Client: A proline at the start of a helix marks this site on a quercetin dioxygenase-like cupin family protein from Burkholderiaceae. The binder is a nanobody.

Target: MKSHFLDDETITDNAIHIPAIGLDLKVYIEPTATQGRATLIETYDAPGFGPPIHRHENETEVFHVLQGRYLFEVNGERKVVQAGETLTALVGTTHRFVNIDDETSRMLVLISPGFDATCFFSQLRDVMADGIPDPVTLARLGAKWHIEFLGPPLKVEQ

Starting nanobody: EVQLVESGGRLVRTGGSLRLSCAASGFFFGVIWTGWFRQAPGKEREVVAAIYIESDETWHADFVKGRFTISRDNAKNTVYLQMNSLKPEDTAVYYCAAVKKLPTGEIELYWGQGTQVTVSS

Here is the predicted structure of the unmutated complex.
């Protein structure tokens, strides 16, 4: 009997931890589960942390905040996005974000078309094992995944 | 094609200062960032500092933080590396570089010919 429901234990086993950018994530839906049409992840972002400026050459990302508050920078414009709110970064959109709460913030990220998030974030974890790597190392990883890394993470004023 | 010409490398004493210049010419389409690498004798090239073209934001390696500052003058197409509090371990050939994304998505590095910096006791 085939099931159209994902196994919760598989989701738990797919947790990936990247301390250098304060990121824990779970991959809920792999591309194979949607015939290559979508990927779904949940991120847990530590206070004051977030990704470098980046842009996907092939994917649109939809961010739905579950808990906490984020400052997003999209094509240079800044907006606070809080629990219950949604932001879309269309393909080719330059963005970064930072958790501006004093506790962990959480969001769902829908990625379309499907993106092998498990493989990508595992490779990102490896290059970030000793902190944020030099720009050449990051650019080479990005090139493998059609992601352009274009600047540092957002800094939260203390 | 991007062409890069470094200048300013010389002998300086420990604790001294030096500014390197990198004049860039040619076509900048697809350049993601420009920056400085160095190669000490017997070591591999390592990134010292970078400035991202789109955001104008900078990155500095931990081993030079607080001592070296990268900057850019867009009117002159020139990238600078201000080096202060120089130490003997900063002795290296310093290379200006541009990192370009090709239409294929691959990363290509363009290099200057290098300028020697020597820091004496």

Consultant: That proline is target P135, numbering each chain sequentially rather than by an antibody scheme. All the structures and outcomes we discuss are computed, and none is measured.

Client: What do S55W, K101R and I107T do together in the nanobody?

Consultant: Predicted binding is reduced, so the start remains the running best. In CDR2, W55 lies against target I53 and L150 but loses serine's hydrogen bond to the L150 backbone. In CDR3, R101 keeps the salt bridge to target E148, loses the one to target E57, and approaches the target's positive R55. T107 gives up isoleucine's contacts with target A139 and A143. Any of these could contribute.

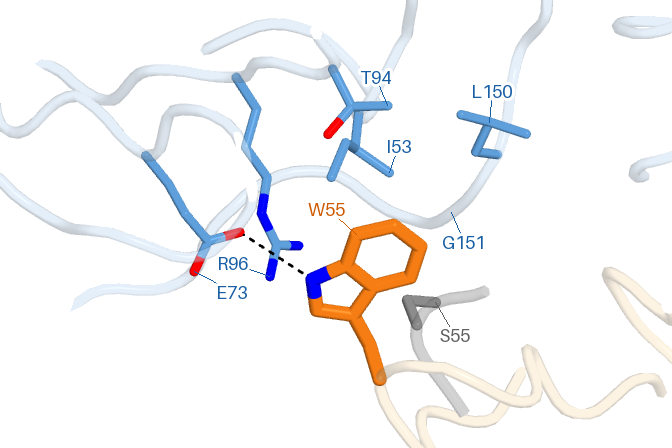
S55W near target I53, T94 and L150, with the old side chain gray, the new one orange and target residues blue. Here and below, any dashes link polar atoms that lie close in one sampled model; some don't hold up in repeat predictions, and the text doesn't count them.

Client: What about Y52T in CDR2?

Consultant: This mutation reduces predicted binding. Tyrosine rests against target P135, L150 and G151, whereas threonine only grazes the last two. It is probably too short to fill that space.

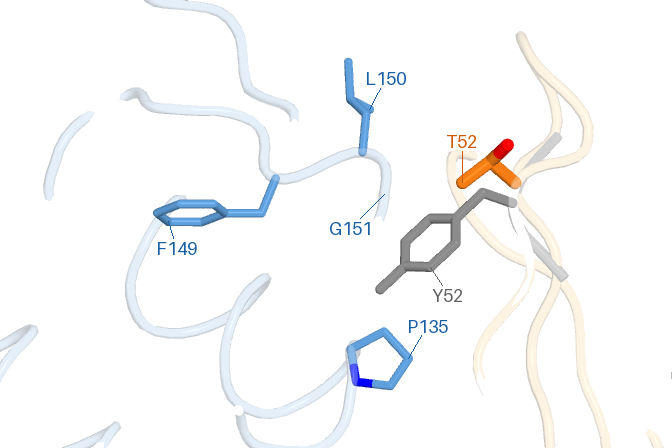
Y52T beside target P135, L150 and G151.

Client: And S55T?

Consultant: Predicted binding is improved, making this the running best. Threonine keeps the hydrogen bond to the target's L150 backbone and adds packing against target I53 and L150. Its extra methyl group seems to suit these hydrophobic neighbours.

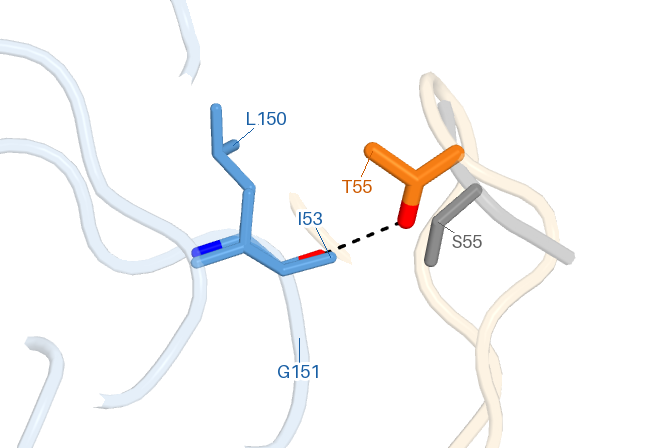
S55T beside target I53, L150 and G151.

Client: How does the mutant with W33Y, E54R and W59R fare?

Consultant: Predicted binding is greatly reduced, and no reliable complex emerges. In the running best, the two tryptophans cover target D134, P135 and V136 between them, and E54 pairs with target R55. Arginine at 54 might repel R55, but the three effects cannot be separated.

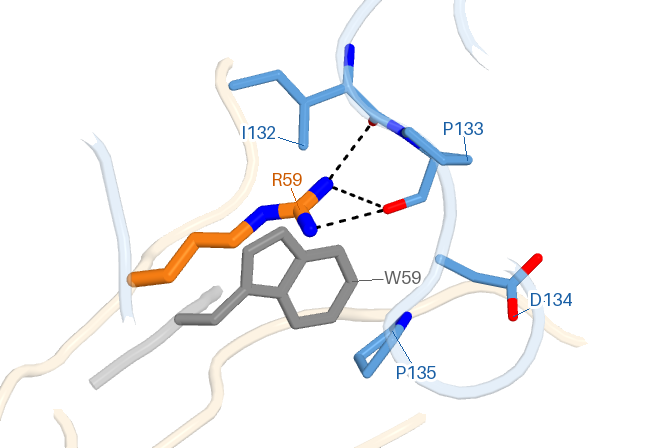
W59R near target P133, D134 and P135.

Client: What happens with L109Y in CDR3?

Consultant: Predicted binding is essentially unchanged, so leucine stays. It only brushes target V136 and R140, and tyrosine only brushes V136, suggesting that neither contributes much.

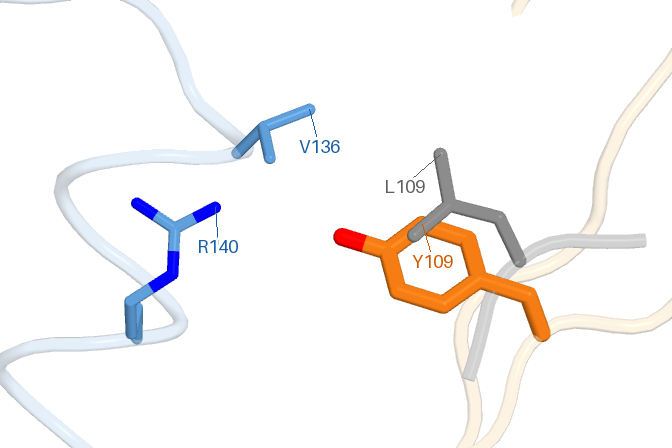
L109Y near target V136 and R140.

Client: Suppose I32L, A50Y and I107M come together.

Consultant: Then predicted binding is sharply reduced. In CDR1, position 32 loses its faint contact with target F149 and L150. M107 keeps target A143 but not A139 or R140. Y50 touches target P135 as alanine does, while binder W59 loses target D134 and P135. The tyrosine may crowd W59, though this mutant doesn't isolate it.

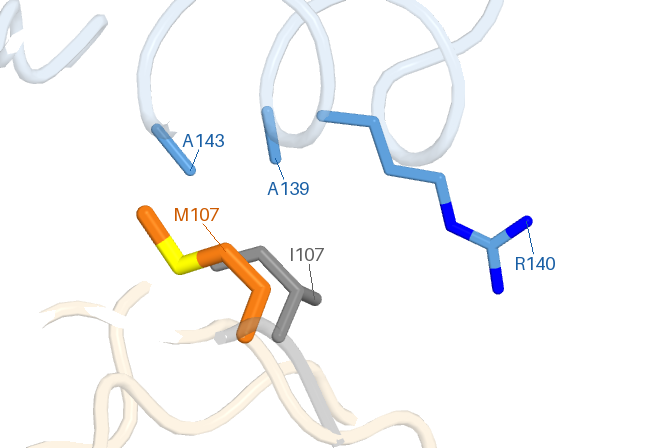
I107M beside target A139, R140 and A143.

Client: What does T55D do?

Consultant: It greatly reduces predicted binding, leaving no dependable placement for the nanobody. Aspartate lacks threonine's hydroxyl and methyl groups, and its charge would plausibly sit poorly beside target I53 and L150.

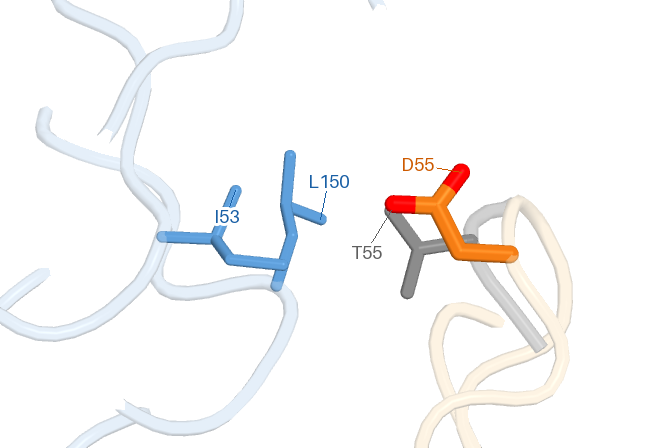
T55D laid onto the earlier design's pose, beside target I53 and L150.

Client: And I32L alone?

Consultant: Predicted binding is improved, and I32L joins S55T in the running best. Where isoleucine skims target F149 and L150, leucine settles against target E148. Binder K101 gains packing against target E57 and E148, and binder G105 forms a backbone hydrogen bond with target K144, though some contact with target P135 and A143 goes. Moving the side chain's branch may help the loops fit. The earlier triple mutant shows how companions can mask a useful mutation.

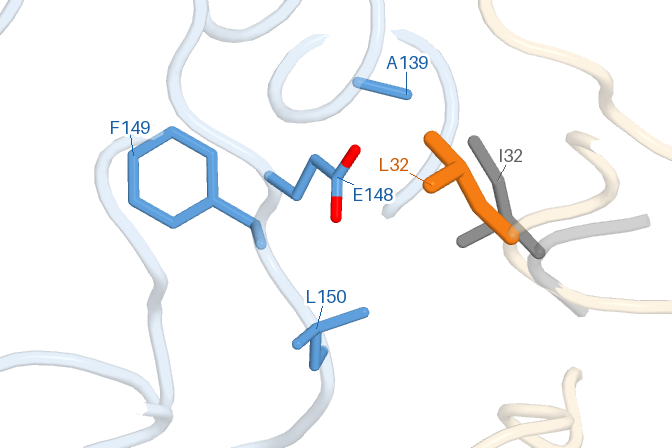
I32L near target E148, F149 and L150.

Client: How about W59Y in CDR2?

Consultant: Predicted binding is reduced. Tryptophan spans target D134 and P135, while tyrosine reaches only P135, and the hydrogen bond from binder G105 also disappears. The larger ring system apparently covers this spot better.

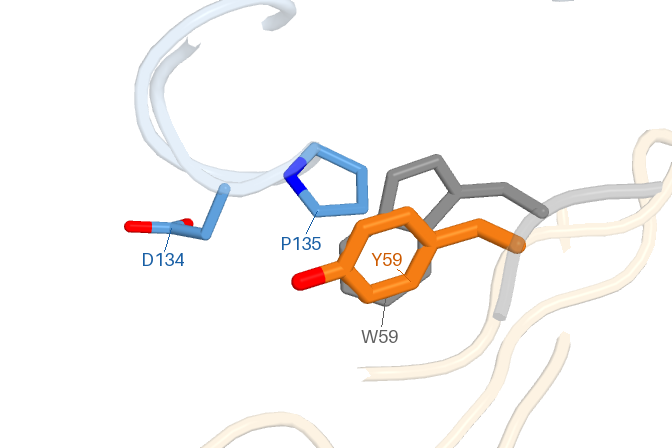
W59Y beside target D134 and P135.

Client: What comes of T55F?

Consultant: A large reduction in predicted binding. Phenylalanine contacts target I53, T94 and L150 but loses the hydrogen bond to the L150 backbone, and binder E54 loses its bond to target T94. Added hydrophobic bulk seems a poor substitute for those bonds.

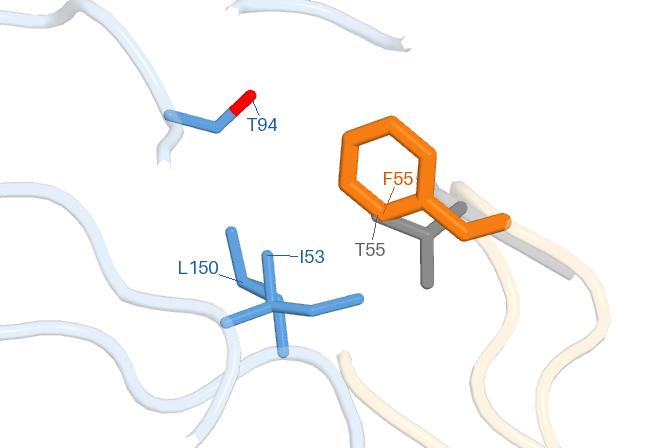
T55F beside target I53, T94 and L150.

Client: What about combining W33F, T34I and E54I?

Consultant: Predicted binding is improved, and all three enter the running best. F33 retains tryptophan's contacts with target P135 and V136, and position 34 has no lasting target contact either way. I54 surrenders a salt bridge to target R55 and a hydrogen bond to target T94. Binder A50 and I107 regain target P135 and A143 respectively, while other contacts go. The contacts don't clearly explain the gain, and no single mutation can take the credit.

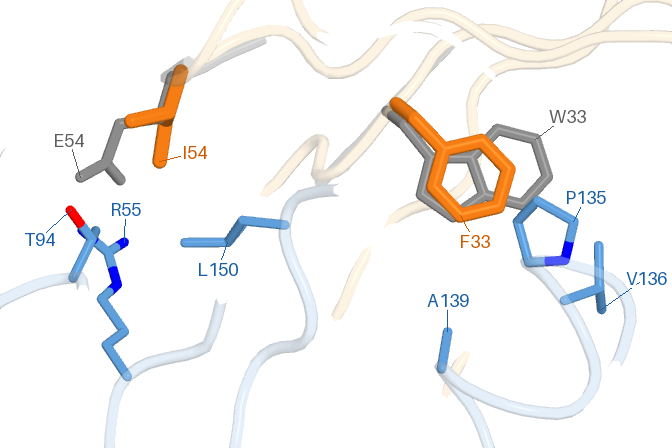
W33F and E54I with target R55, T94, P135 and V136.

Client: And L32F with T58I and L109D?

Consultant: That combination strongly reduces predicted binding. F32 adds target A139 to its E148 contact, and position 58 still hardly reaches target P152. D109 forms a salt bridge with target R140, but binder I107 loses R140 and binder A50 loses target P135. The new contacts may come at the expense of more useful packing.

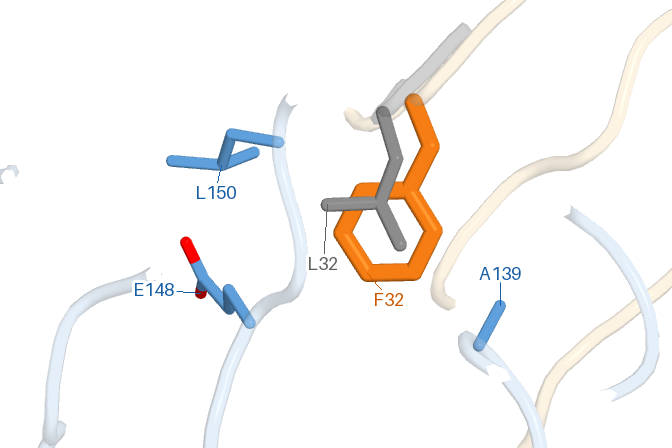
L32F near target A139, E148 and L150.

Client: What is the effect of A50V?

Consultant: Predicted binding is about unchanged, and alanine stays. Both side chains sit against target P135, so there appears to be room for valine but no clear benefit.

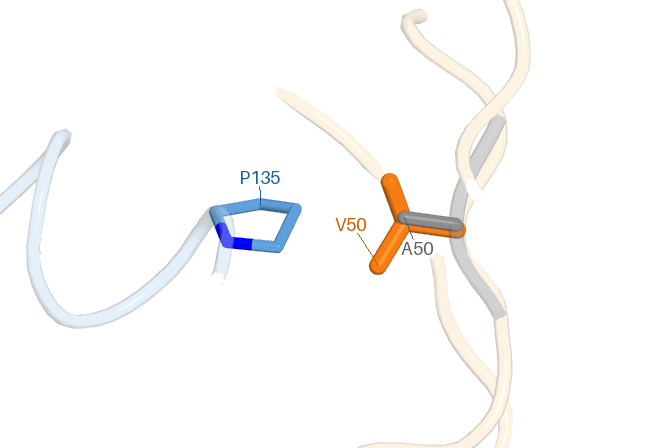
A50V beside target P135.

Client: How do Y52L, T55V and I107T fare together?

Consultant: Predicted binding is greatly reduced, and the modelled complex is too uncertain to read. The mutations remove the ring against target L150 and G151, the hydroxyl beside the L150 backbone, and hydrophobic bulk against target A139, R140 and A143. Each loss could matter.

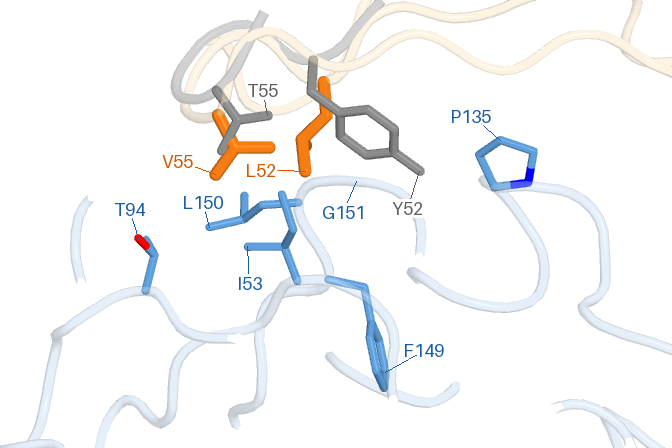
Y52L and T55V laid onto the earlier design's pose, near target I53, L150 and G151.

Client: What about V31I, I54E and I107V?

Consultant: They leave predicted binding roughly unchanged, so the running best stands. Position 31 makes no stable target contact before or after. E54 recovers its bonds to target R55 and T94, while V107 keeps target A139 and R140, adds a backbone hydrogen bond with R140 and loses A143. These effects may be small or may cancel.

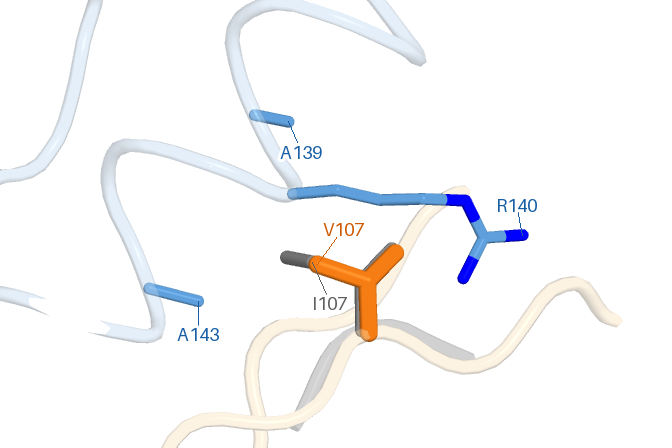
I107V beside target A139, R140 and A143.

Client: Which design is best overall?

Consultant: The one carrying I32L, W33F, T34I, E54I and S55T. Its predicted binding is greatly improved over the start, and its interface is modelled with confidence.

Final nanobody: EVQLVESGGRLVRTGGSLRLSCAASGFFFGVLFIGWFRQAPGKEREVVAAIYIITDETWHADFVKGRFTISRDNAKNTVYLQMNSLKPEDTAVYYCAAVKKLPTGEIELYWGQGTQVTVSS

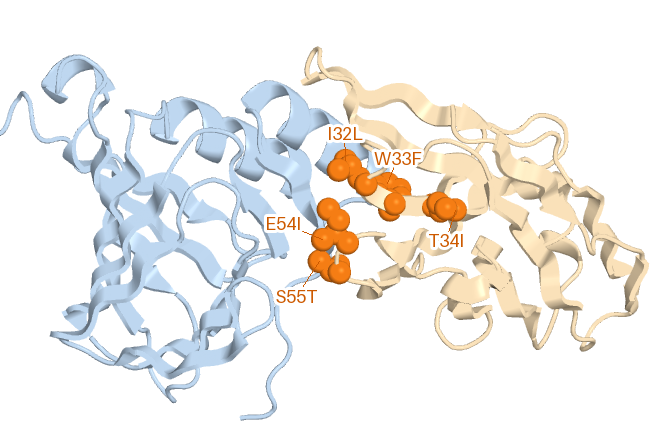
The final complex, with the target pale blue, the binder pale orange and side chains that differ from the start as orange spheres.

Client: So what does this target want from a binder?

Consultant: The predictions favor aromatic and hydrophobic cover over target D134, P135 and V136, supplied by binder F33, A50 and W59 with framework F37 and V47. Around target L150, they favor binder Y52 and a threonine at 55, which both packs and hydrogen-bonds. Binder L32 suits target E148, and binder I107 lies along the helix at target A139, R140 and A143.

The favored design also pairs binder E57 with target R96 and binder K101 with target E57, although no mutant isolates either salt bridge. The one from binder position 54 appears dispensable. The predictions argue against shrinking binder Y52 or W59, against aspartate or an aromatic ring at 55, and against gaining new contacts by disturbing established ones.